# Designing a nanobody against a response regulatory domain

The target is the response regulatory domain of hybrid signal transduction histidine kinase E from *Dictyostelium discoideum*.

Target sequence: NALIVDDTELNRKVLAQLLRRMDWSVSFAENGIEALKEITSERCFDIIFMDCQMPILDGFETTKLLRLRELENNWKPLNIVALSADSSSSFGQVCFDCGMNGYLGKPITLITLKDTLLKWG

Starting nanobody, numbered sequentially rather than by an antibody scheme: QVQLQESGGGLVQAGGSLRLSCAASGSVYSINTMGWYRQAPGKEREFVAAIYNESLTKYRDSVKGRFTISRDNAKNTVYLQMNSLKPEDTAVYYCAAQGLGGPDKGLYWGQGTQVTVSS

Structure prediction before any mutation:
């Protein structure tokens, strides 16, 4: 069960299509605030794909708030994978410092997604 | 593996103050979130405060305005300044740290430090 957090409908649909080909169920959020509403004690996800650049509440701020919520509620940390067009190692360090588990560069392929799911899914 | 060592507990009169410290050591990658829980005799362990890195904080409502969490990332040390203490604050206080990397993913706990507030 995966949550896709991205403000662009096409990006959500493309990633969802790839995930569904691998028999993953998919939920969506259009921004960080909607993502925070989707994640509750009753509704948990095996992996979260978090777009870094979003209006309202971006992916970095959303991740920080989730990490605090996890400690507040004694939850196991969620698996959060950043999505970005920037796949450089310096960008990876920013994602890691923010509390994300990994990152996945755009464009997303079946091969890179499969590797990500094996690592974090 | 993360190891957490609390200090600063003790006996204090109501209205007084204590400052708890918790130093993190070990070979864990990144510890972005640390915090404090407490457990009074016969009660469930309950959340007190959390801090992300050095700035973003969350508090249990009953301690807001009286307790301040802070962190020195250079020392891997989190602090809890407890002011205006009340008898109901009496508990064993546990340091918590969130581990995000690999097989060490999860919450790590210290052994606890006793805080006793006399009336």
């Amino acid at each position: 069960n995966a949550l896709i957090v991205d403000d662009t409908e096409l990006n959500r649909k493309v990633l969802a299509q790839l995930l569904r080909r691998m028999d993953w169920s998919v939920s969506f959020a259009e921004n960080g605030i909607e993502a925070l509403k989707e994640i509750t004690s009753e509704r948990c996800f095996d992996i979260i794909f978090m777009d870094c650049q979003m209006p309202i509440l971006d992916g970095f701020e959303t991740t920080k708030l989730l990490r605090l919520r996890e400690l507040e509620n004694n939850w196991k940390p969620l698996n959060i994978v950043a999505l970005s067009a920037d796949s450089s190692s310096s960008f990876g360090q920013v994602c890691f410092d923010c509390g994300m588990n990994g990152y996945l560069g755009k464009p997303i392929t079946l091969i890179t997604l499969k590797d990500t799911l094996l690592k974090w899914g | 593996q993360v190891q957490l060592q609390e200090s600063g507990g003790g006996l204090v009169q109501a209205g007084g103050s204590l400052r708890l410290s918790c130093a993190a050591s070990g070979s864990v990658y990144s510890i972005n979130t640390m915090g404090w829980y407490r457990q009074a005799p016969g009660k469930e362990r309950e959340f007190v405060a959390a801090i992300y890195n050095e700035s973003l904080t969350k508090y249990r409502d009953s301690v807001k305005g009286r307790f301040t969490i802070s962190r020195d990332n250079a020392k891997n040390t989190v602090y809890l300044q407890m002011n205006s203490l009340k008898p109901e604050d009496t508990a064993v206080y546990y340091c918590a740290a969130q581990g995000l990397g690999g097989p060490d993913k999860g919450l790590y706990w210290g052994q606890g430090t006793q805080v006793t507030v006399s009336s």

All structures and binding effects described here come from computation, not from measurement.

## The loops around target F96 and G99

Trial 1 makes two CDR1 substitutions, Y29S and N32H, and the variant is predicted to keep about the affinity of the starting design. Binder Y29 rests against target F96, which the shorter serine hardly reaches. Meanwhile, H32 trades the asparagine's hydrogen bond to the target D97 backbone for one to the F96 backbone, and lies against target F96, D97 and G99. The loss and gain may offset each other. The starting design remains the current lead.

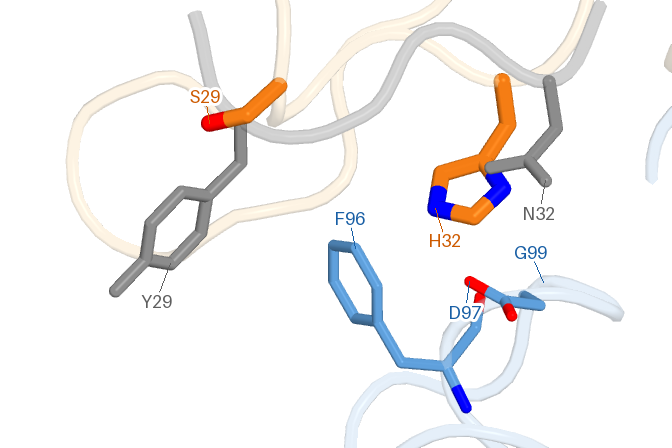
Y29S and N32H beside target F96, D97 and G99, with old side chains in gray, new ones in orange and target residues in blue. The close-ups each come from a single predicted structure, whose polar contacts are dashed; a bond that most other predictions lack is treated as absent in the text.

Trial 2 places L100F in CDR3, and this binder is predicted to underperform the current lead. The leucine fits against target R67, P77 and G99, and its backbone hydrogen-bonds to target N101. Phenylalanine only grazes target F96, G99 and N101. Although binder Q98 gains packing with target E70, the rigid ring seems to suit this site less well than a branched side chain.

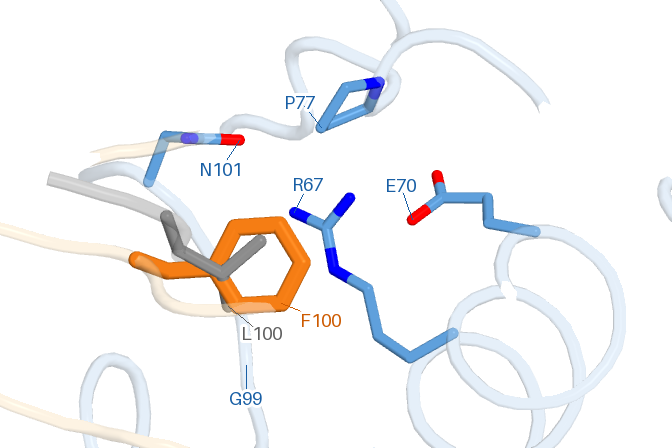
L100F among target R67, E70, P77, G99 and N101.

## The surface facing target L71 and P77

Trial 3 introduces A50Q in CDR2, and the modelled complex appears far less stable than the current lead. The alanine's methyl group sits against target L71, on a helix. With glutamine, no reliable binding arrangement emerges, so its contacts are unknown. A longer, polar side chain is probably hard to accommodate against this leucine.

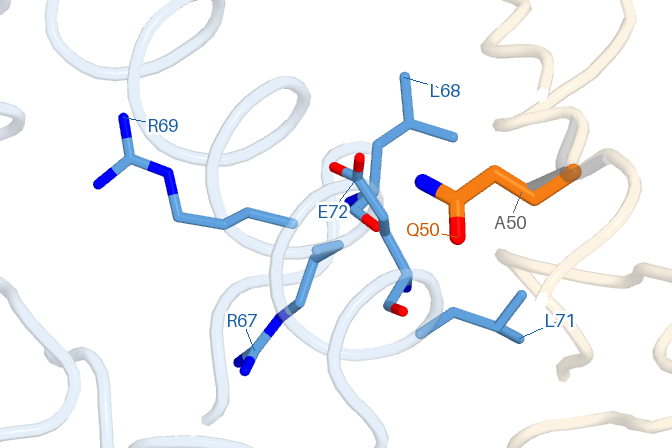
A50Q, overlaid on the earlier design's pose, near target L68, L71 and E72.

Trial 4 combines G35L in CDR1 with Q98A in CDR3, and the variant is expected to lose much of its affinity. In the current lead, G35 lightly contacts target L71, while Q98 lies against target R67 and P77 and hydrogen-bonds to E70. The variant cannot be placed on the target with confidence. Leucine may crowd the interface, and alanine cannot make glutamine's side-chain hydrogen bond, but the trial does not separate these effects.

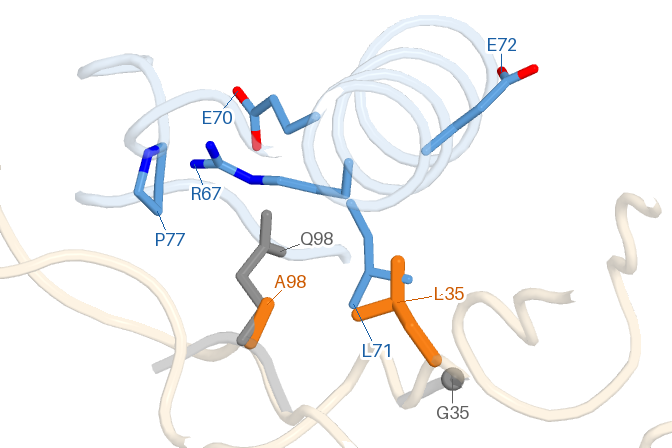
G35L and Q98A, overlaid on the earlier pose, with target R67, E70, L71 and P77.

Trial 5 tests A50R, and the binder is predicted to fall far short of the current lead. A long, charged side chain replaces the methyl group that meets target L71, and again the model finds no convincing fit. Together with A50Q, this suggests that the position has little tolerance for large polar groups.

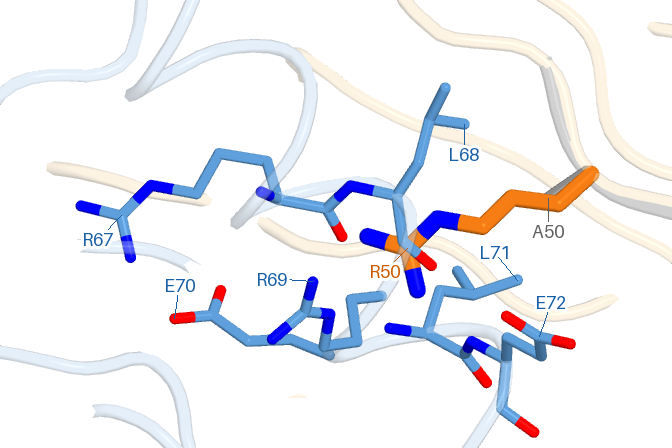
A50R, overlaid on the earlier pose, beside target residues R67 to E72.

Trial 6 makes G35D alone, and the computed complex appears much less stable than the current lead. Glycine's faint contact with target L71 gives way to an uncertain binding arrangement. Glycine may be useful here for the room it leaves: aspartate adds both bulk and a charge that is costly to bury beside a leucine.

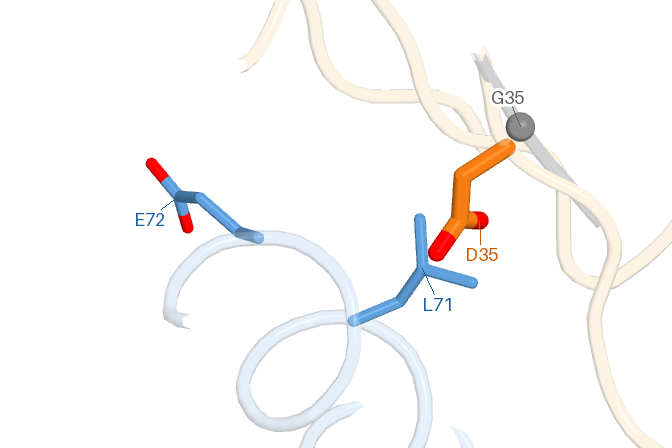
G35D, overlaid on the earlier pose, near target L71 and E72.

Trial 7 pairs I51M in CDR2 with G106F in CDR3, and predicted affinity drops sharply. Before and after, binder position 51 only brushes target L68, and position 106 only brushes target P77. Elsewhere, binder Y52 gains packing with target R67, and binder L100 loses its packing with target P77. These small shifts do not readily explain so large a loss, and neither substitution can be singled out.

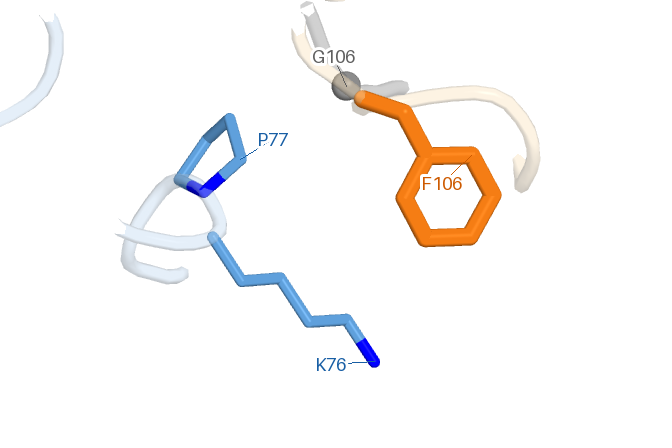
G106F beside target K76 and P77.

Trial 8 joins G35D to Y52H in CDR2, and the binder is predicted to underperform the current lead by a wide margin. The tyrosine lies against target K64, L68 and C98 and hydrogen-bonds to the backbones of D97 and C98, whereas the variant has no dependable placement. Because G35D alone already causes a large predicted loss, the trial says little about histidine at position 52.

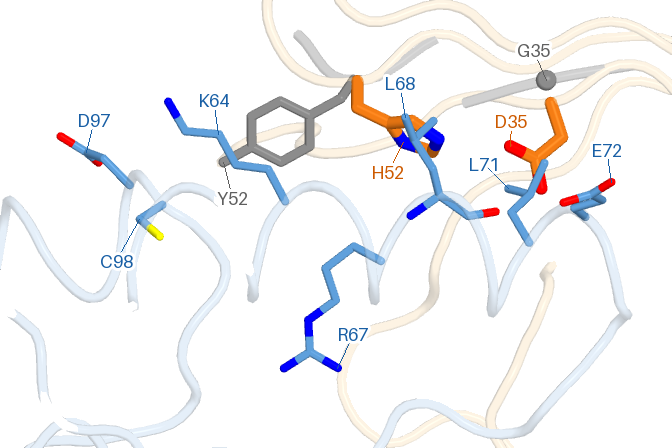
G35D and Y52H, overlaid on the earlier pose, with target K64, L68, L71, D97 and C98.

## The CDR3 loop

Trial 9 introduces G102R and K105R, and the modelled complex appears more stable than the current lead. Binder G102 has no lasting contact, but R102 reaches target K119 and W120 and hydrogen-bonds to the K119 backbone. R105 keeps the lysine's packing with target P77 and hydrogen bond to N79. It adds packing with target K76 and N79 and a hydrogen bond to the P77 backbone, despite approaching the positive charge of K76.

Elsewhere, binder Q98 gains a hydrogen bond to the target R67 backbone, and binder Y52 loses its bond to target D97. Arginine's reach and hydrogen-bonding capacity plausibly help, though neither substitution is tested alone. Both are carried forward in the new current lead.

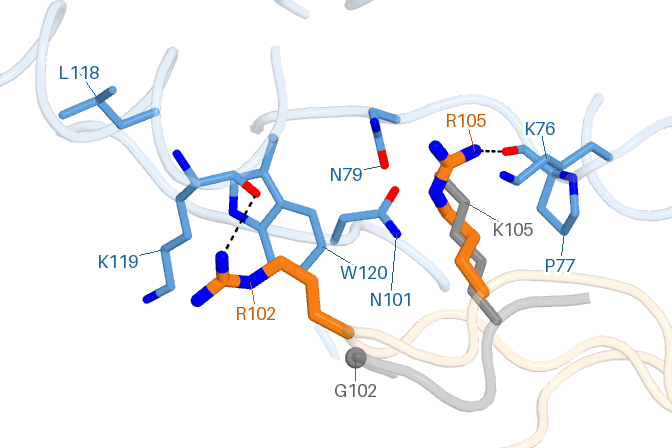
G102R and K105R with target K76, P77, N79, K119 and W120.

Trial 10 makes R102P, and the variant is expected to retain roughly the affinity of the current lead. Proline gives up the packing and hydrogen bond with target K119 but still rests against W120. The K119 contacts therefore seem dispensable, perhaps because the broad tryptophan ring is the more useful partner. The current lead keeps R102.

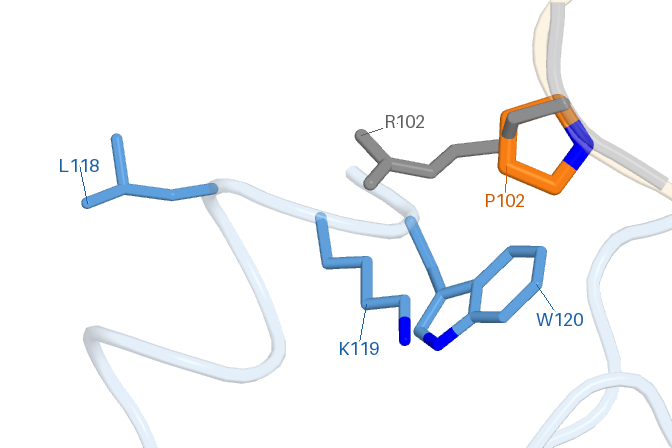
R102P beside target L118, K119 and W120.

## In and around the contact with target K64 to E72

Trial 11 changes CDR1 with T33E and M34I, and the binder is predicted to bind far more weakly than the current lead. Binder T33 sits against target L68 and L71, while M34 only skims L71. The variant yields no trustworthy bound structure. A carboxylate facing these leucines is a plausible cause, but M34I may also contribute.

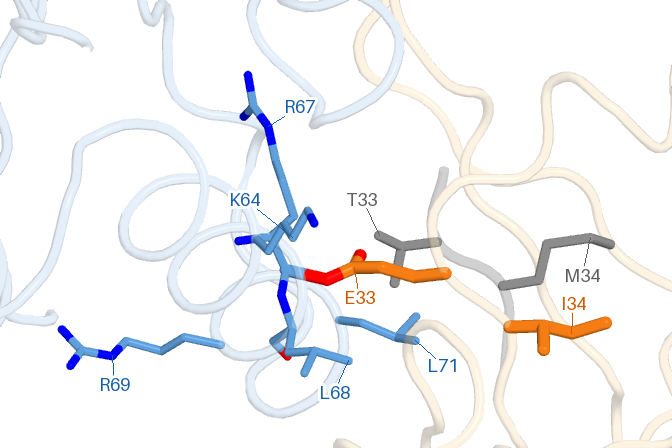
T33E and M34I near target R67, L68 and L71.

Trial 12 makes Y52L in CDR2, and the computed complex appears more stable than the current lead. Leucine keeps the contacts with target K64 and L68 and adds R67, while giving up the tyrosine's packing and backbone hydrogen bond with target C98. Binder L107 gains contact with target W75, while binder T33 and R105 lose their packing with target L68 and K76, respectively.

Leucine may fit better on the nonpolar surface formed by target L68 and the hydrocarbon stems of K64 and R67, enough to outweigh a lost hydrogen bond. Y52L joins the two arginines in the current lead.

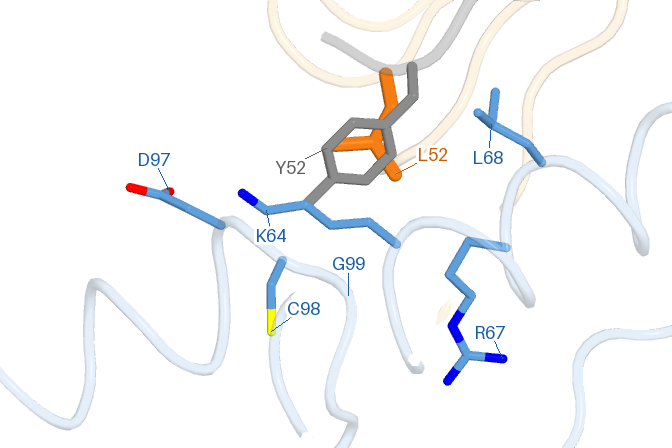
Y52L among target K64, R67, L68, D97 and C98.

Trial 13 tests N32H alone, and predicted affinity stays close to that of the current lead. In this background, binder N32 makes only glancing contacts. Histidine settles against target R67 and G99 and hydrogen-bonds to the backbones of target F96, D97 and G99. Binder L107 loses its packing with target W75, and the charge of binder R102 no longer lies close to target K119. The added bonds bring no clear benefit, possibly because they replace bonds to water, and N32 stays.

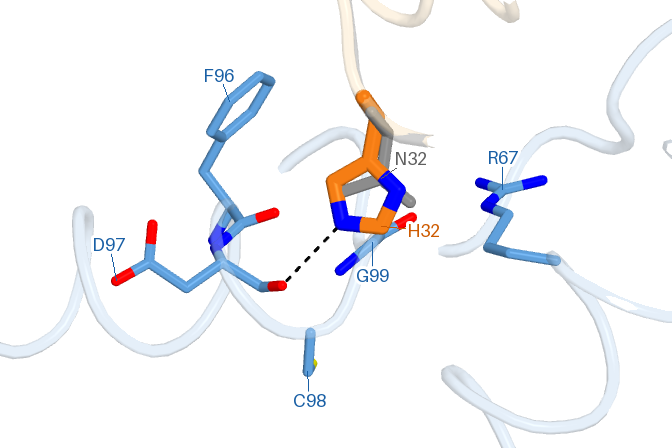
N32H with target R67, F96, D97 and G99.

Trial 14 places K58L in CDR2, and the binder is expected to underperform the current lead severely. The lysine lies along target E72 and forms a salt bridge with it. Leucine cannot pair with that carboxylate, and the variant has no well-defined position on the target. The charge pair thus appears to be an important anchor.

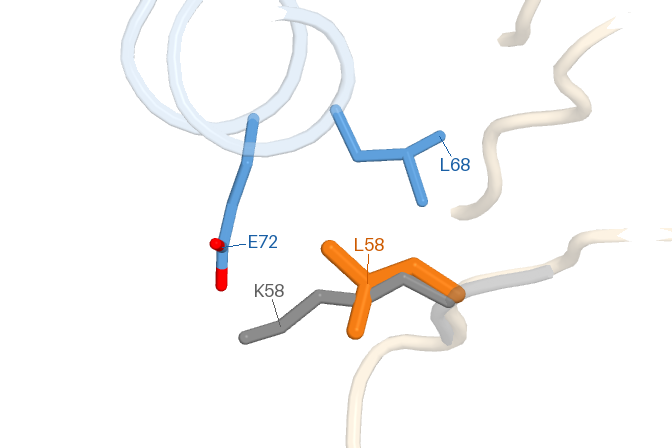
K58L beside target L68 and E72.

Trial 15 makes G99S in the binder's CDR3, and the modelled complex appears about as stable as the current lead. Glycine and serine both barely reach target P77. Binder L107 shifts its packing from target W75 to L71, and the close approach of like charges between binder R102 and target K119 disappears. A small side chain seems tolerated here, but it is not carried forward.

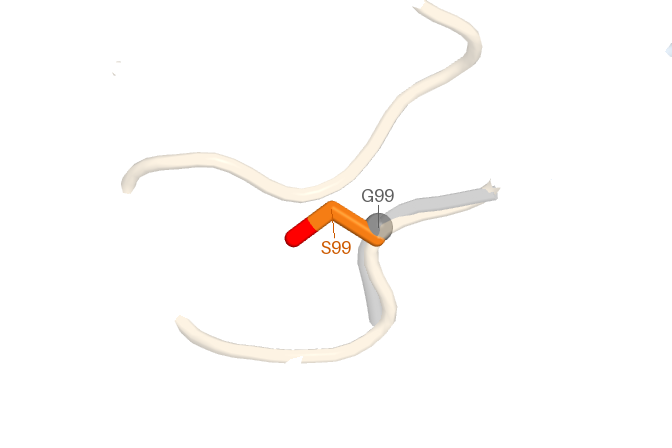
G99S in the binder, with no target residue close enough to be drawn.

Trial 16 combines T33L and A50L, and the variant is predicted to lose a great deal of affinity. Both binder positions keep contact with target L71; L33 also reaches target R67 and L68, and L50 reaches target E72. However, binder Y37 loses its hydrogen bond to the target N74 backbone, and binder L52 loses its packing with target L68. Extra bulk at one or both positions may push neighbouring contacts apart, even when that bulk is hydrophobic.

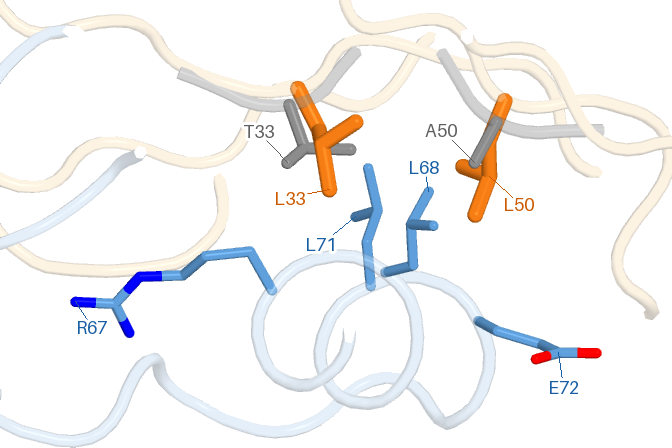
T33L and A50L against target R67, L68, L71 and E72.

## The rim of the interface

Trial 17 tests R102H in CDR3, and the binder is predicted to roughly match the current lead. Histidine stays against target W120, losing both arginine's packing with target K119 and the proximity of their positive charges. As with proline, the retained W120 contact may be what matters. R102 remains in place.

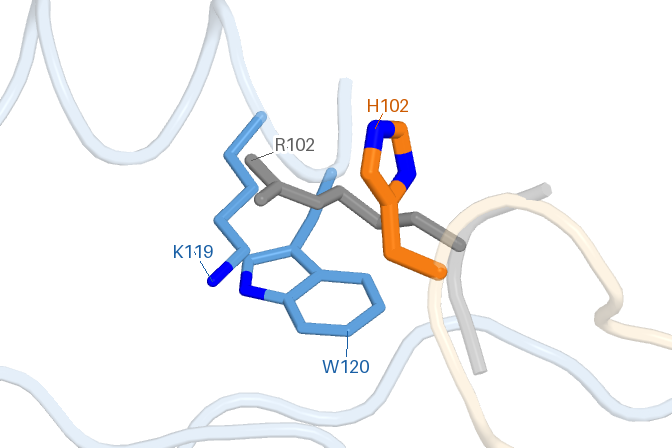
R102H beside target K119 and W120.

Trial 18 makes S30G in CDR1, and the computed complex appears about as stable as the current lead. Binder S30 touches target F96 in the starting design, but now neither serine nor glycine holds a persistent contact, which fits the neutral result. The charge of binder R102 also moves away from target K119, without evident benefit. The substitution is not kept.

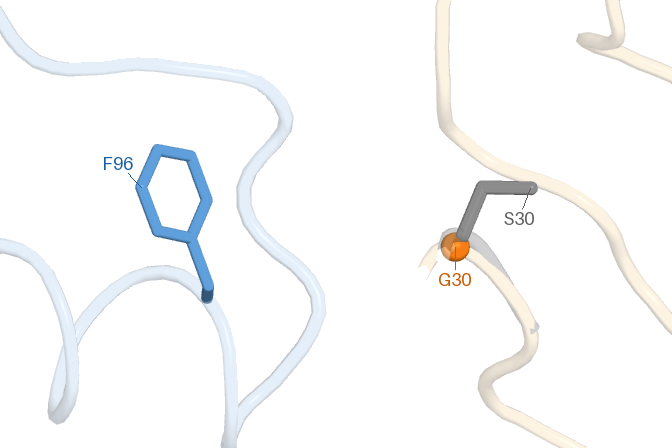
S30G with target F96.

Trial 19 combines Y29S with S30G, and the variant is expected to have about the affinity of the current lead. Neither binder position engages the target steadily before or after, and new packing between binder W109 and target N74 makes no clear difference. This stretch of CDR1 seems to contribute little, and the current lead is unchanged.

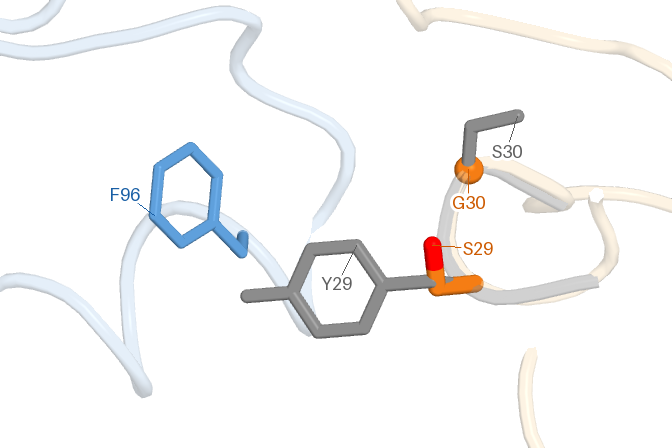
Y29S and S30G with target F96.

## What the target wants from a binder

The best design carries Y52L, G102R and K105R. It is predicted to bind better than the starting nanobody, with moderate confidence in the modelled interface.

Final sequence: QVQLQESGGGLVQAGGSLRLSCAASGSVYSINTMGWYRQAPGKEREFVAAILNESLTKYRDSVKGRFTISRDNAKNTVYLQMNSLKPEDTAVYYCAAQGLGRPDRGLYWGQGTQVTVSS

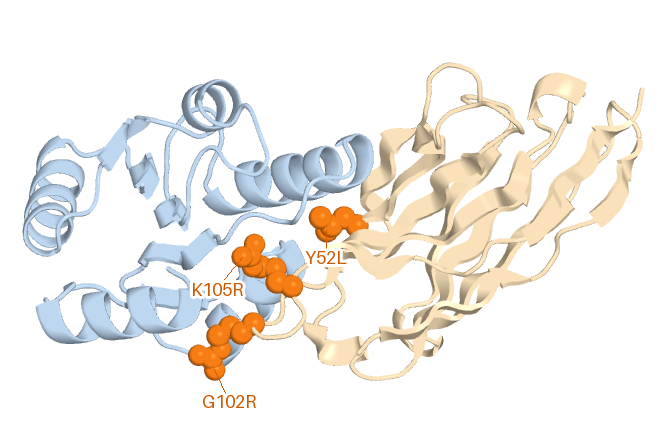
The whole final complex, with the target in pale blue, the binder in pale orange and the side chains changed by Y52L, G102R and K105R as orange spheres.

The predictions favor a close fit along the target helix that bears K64, R67, L68 and L71. Compact binder residues T33 and A50 meet target L71, with binder G35 apparently leaving room nearby. Binder L52 and L56 cover target K64 and L68, and leucine is preferred to tyrosine at position 52.

Polar contacts surround this patch. Binder K58 supplies a positive partner for target E72, and binder Q98 hydrogen-bonds to target E70 and the R67 backbone. In the binder's framework, Y37 bonds to the backbones of target L71, E72 and N74, and F47 rests against target E72, although no trial varies these aromatic residues.

In CDR3, the predictions favor leucine over phenylalanine at position 100, and the pair R102 and R105, which reach target W120 and the P77 to N79 loop, respectively. Proline or histidine serves about as well at position 102. Binder L107 adds packing with target N74 and W75.

Binder positions 29, 30, 32 and 99 tolerate the substitutions tried without clear gain. The predictions argue against removing the charge of binder K58, and against adding bulk or charge where binder positions 33, 35 and 50 face target L71.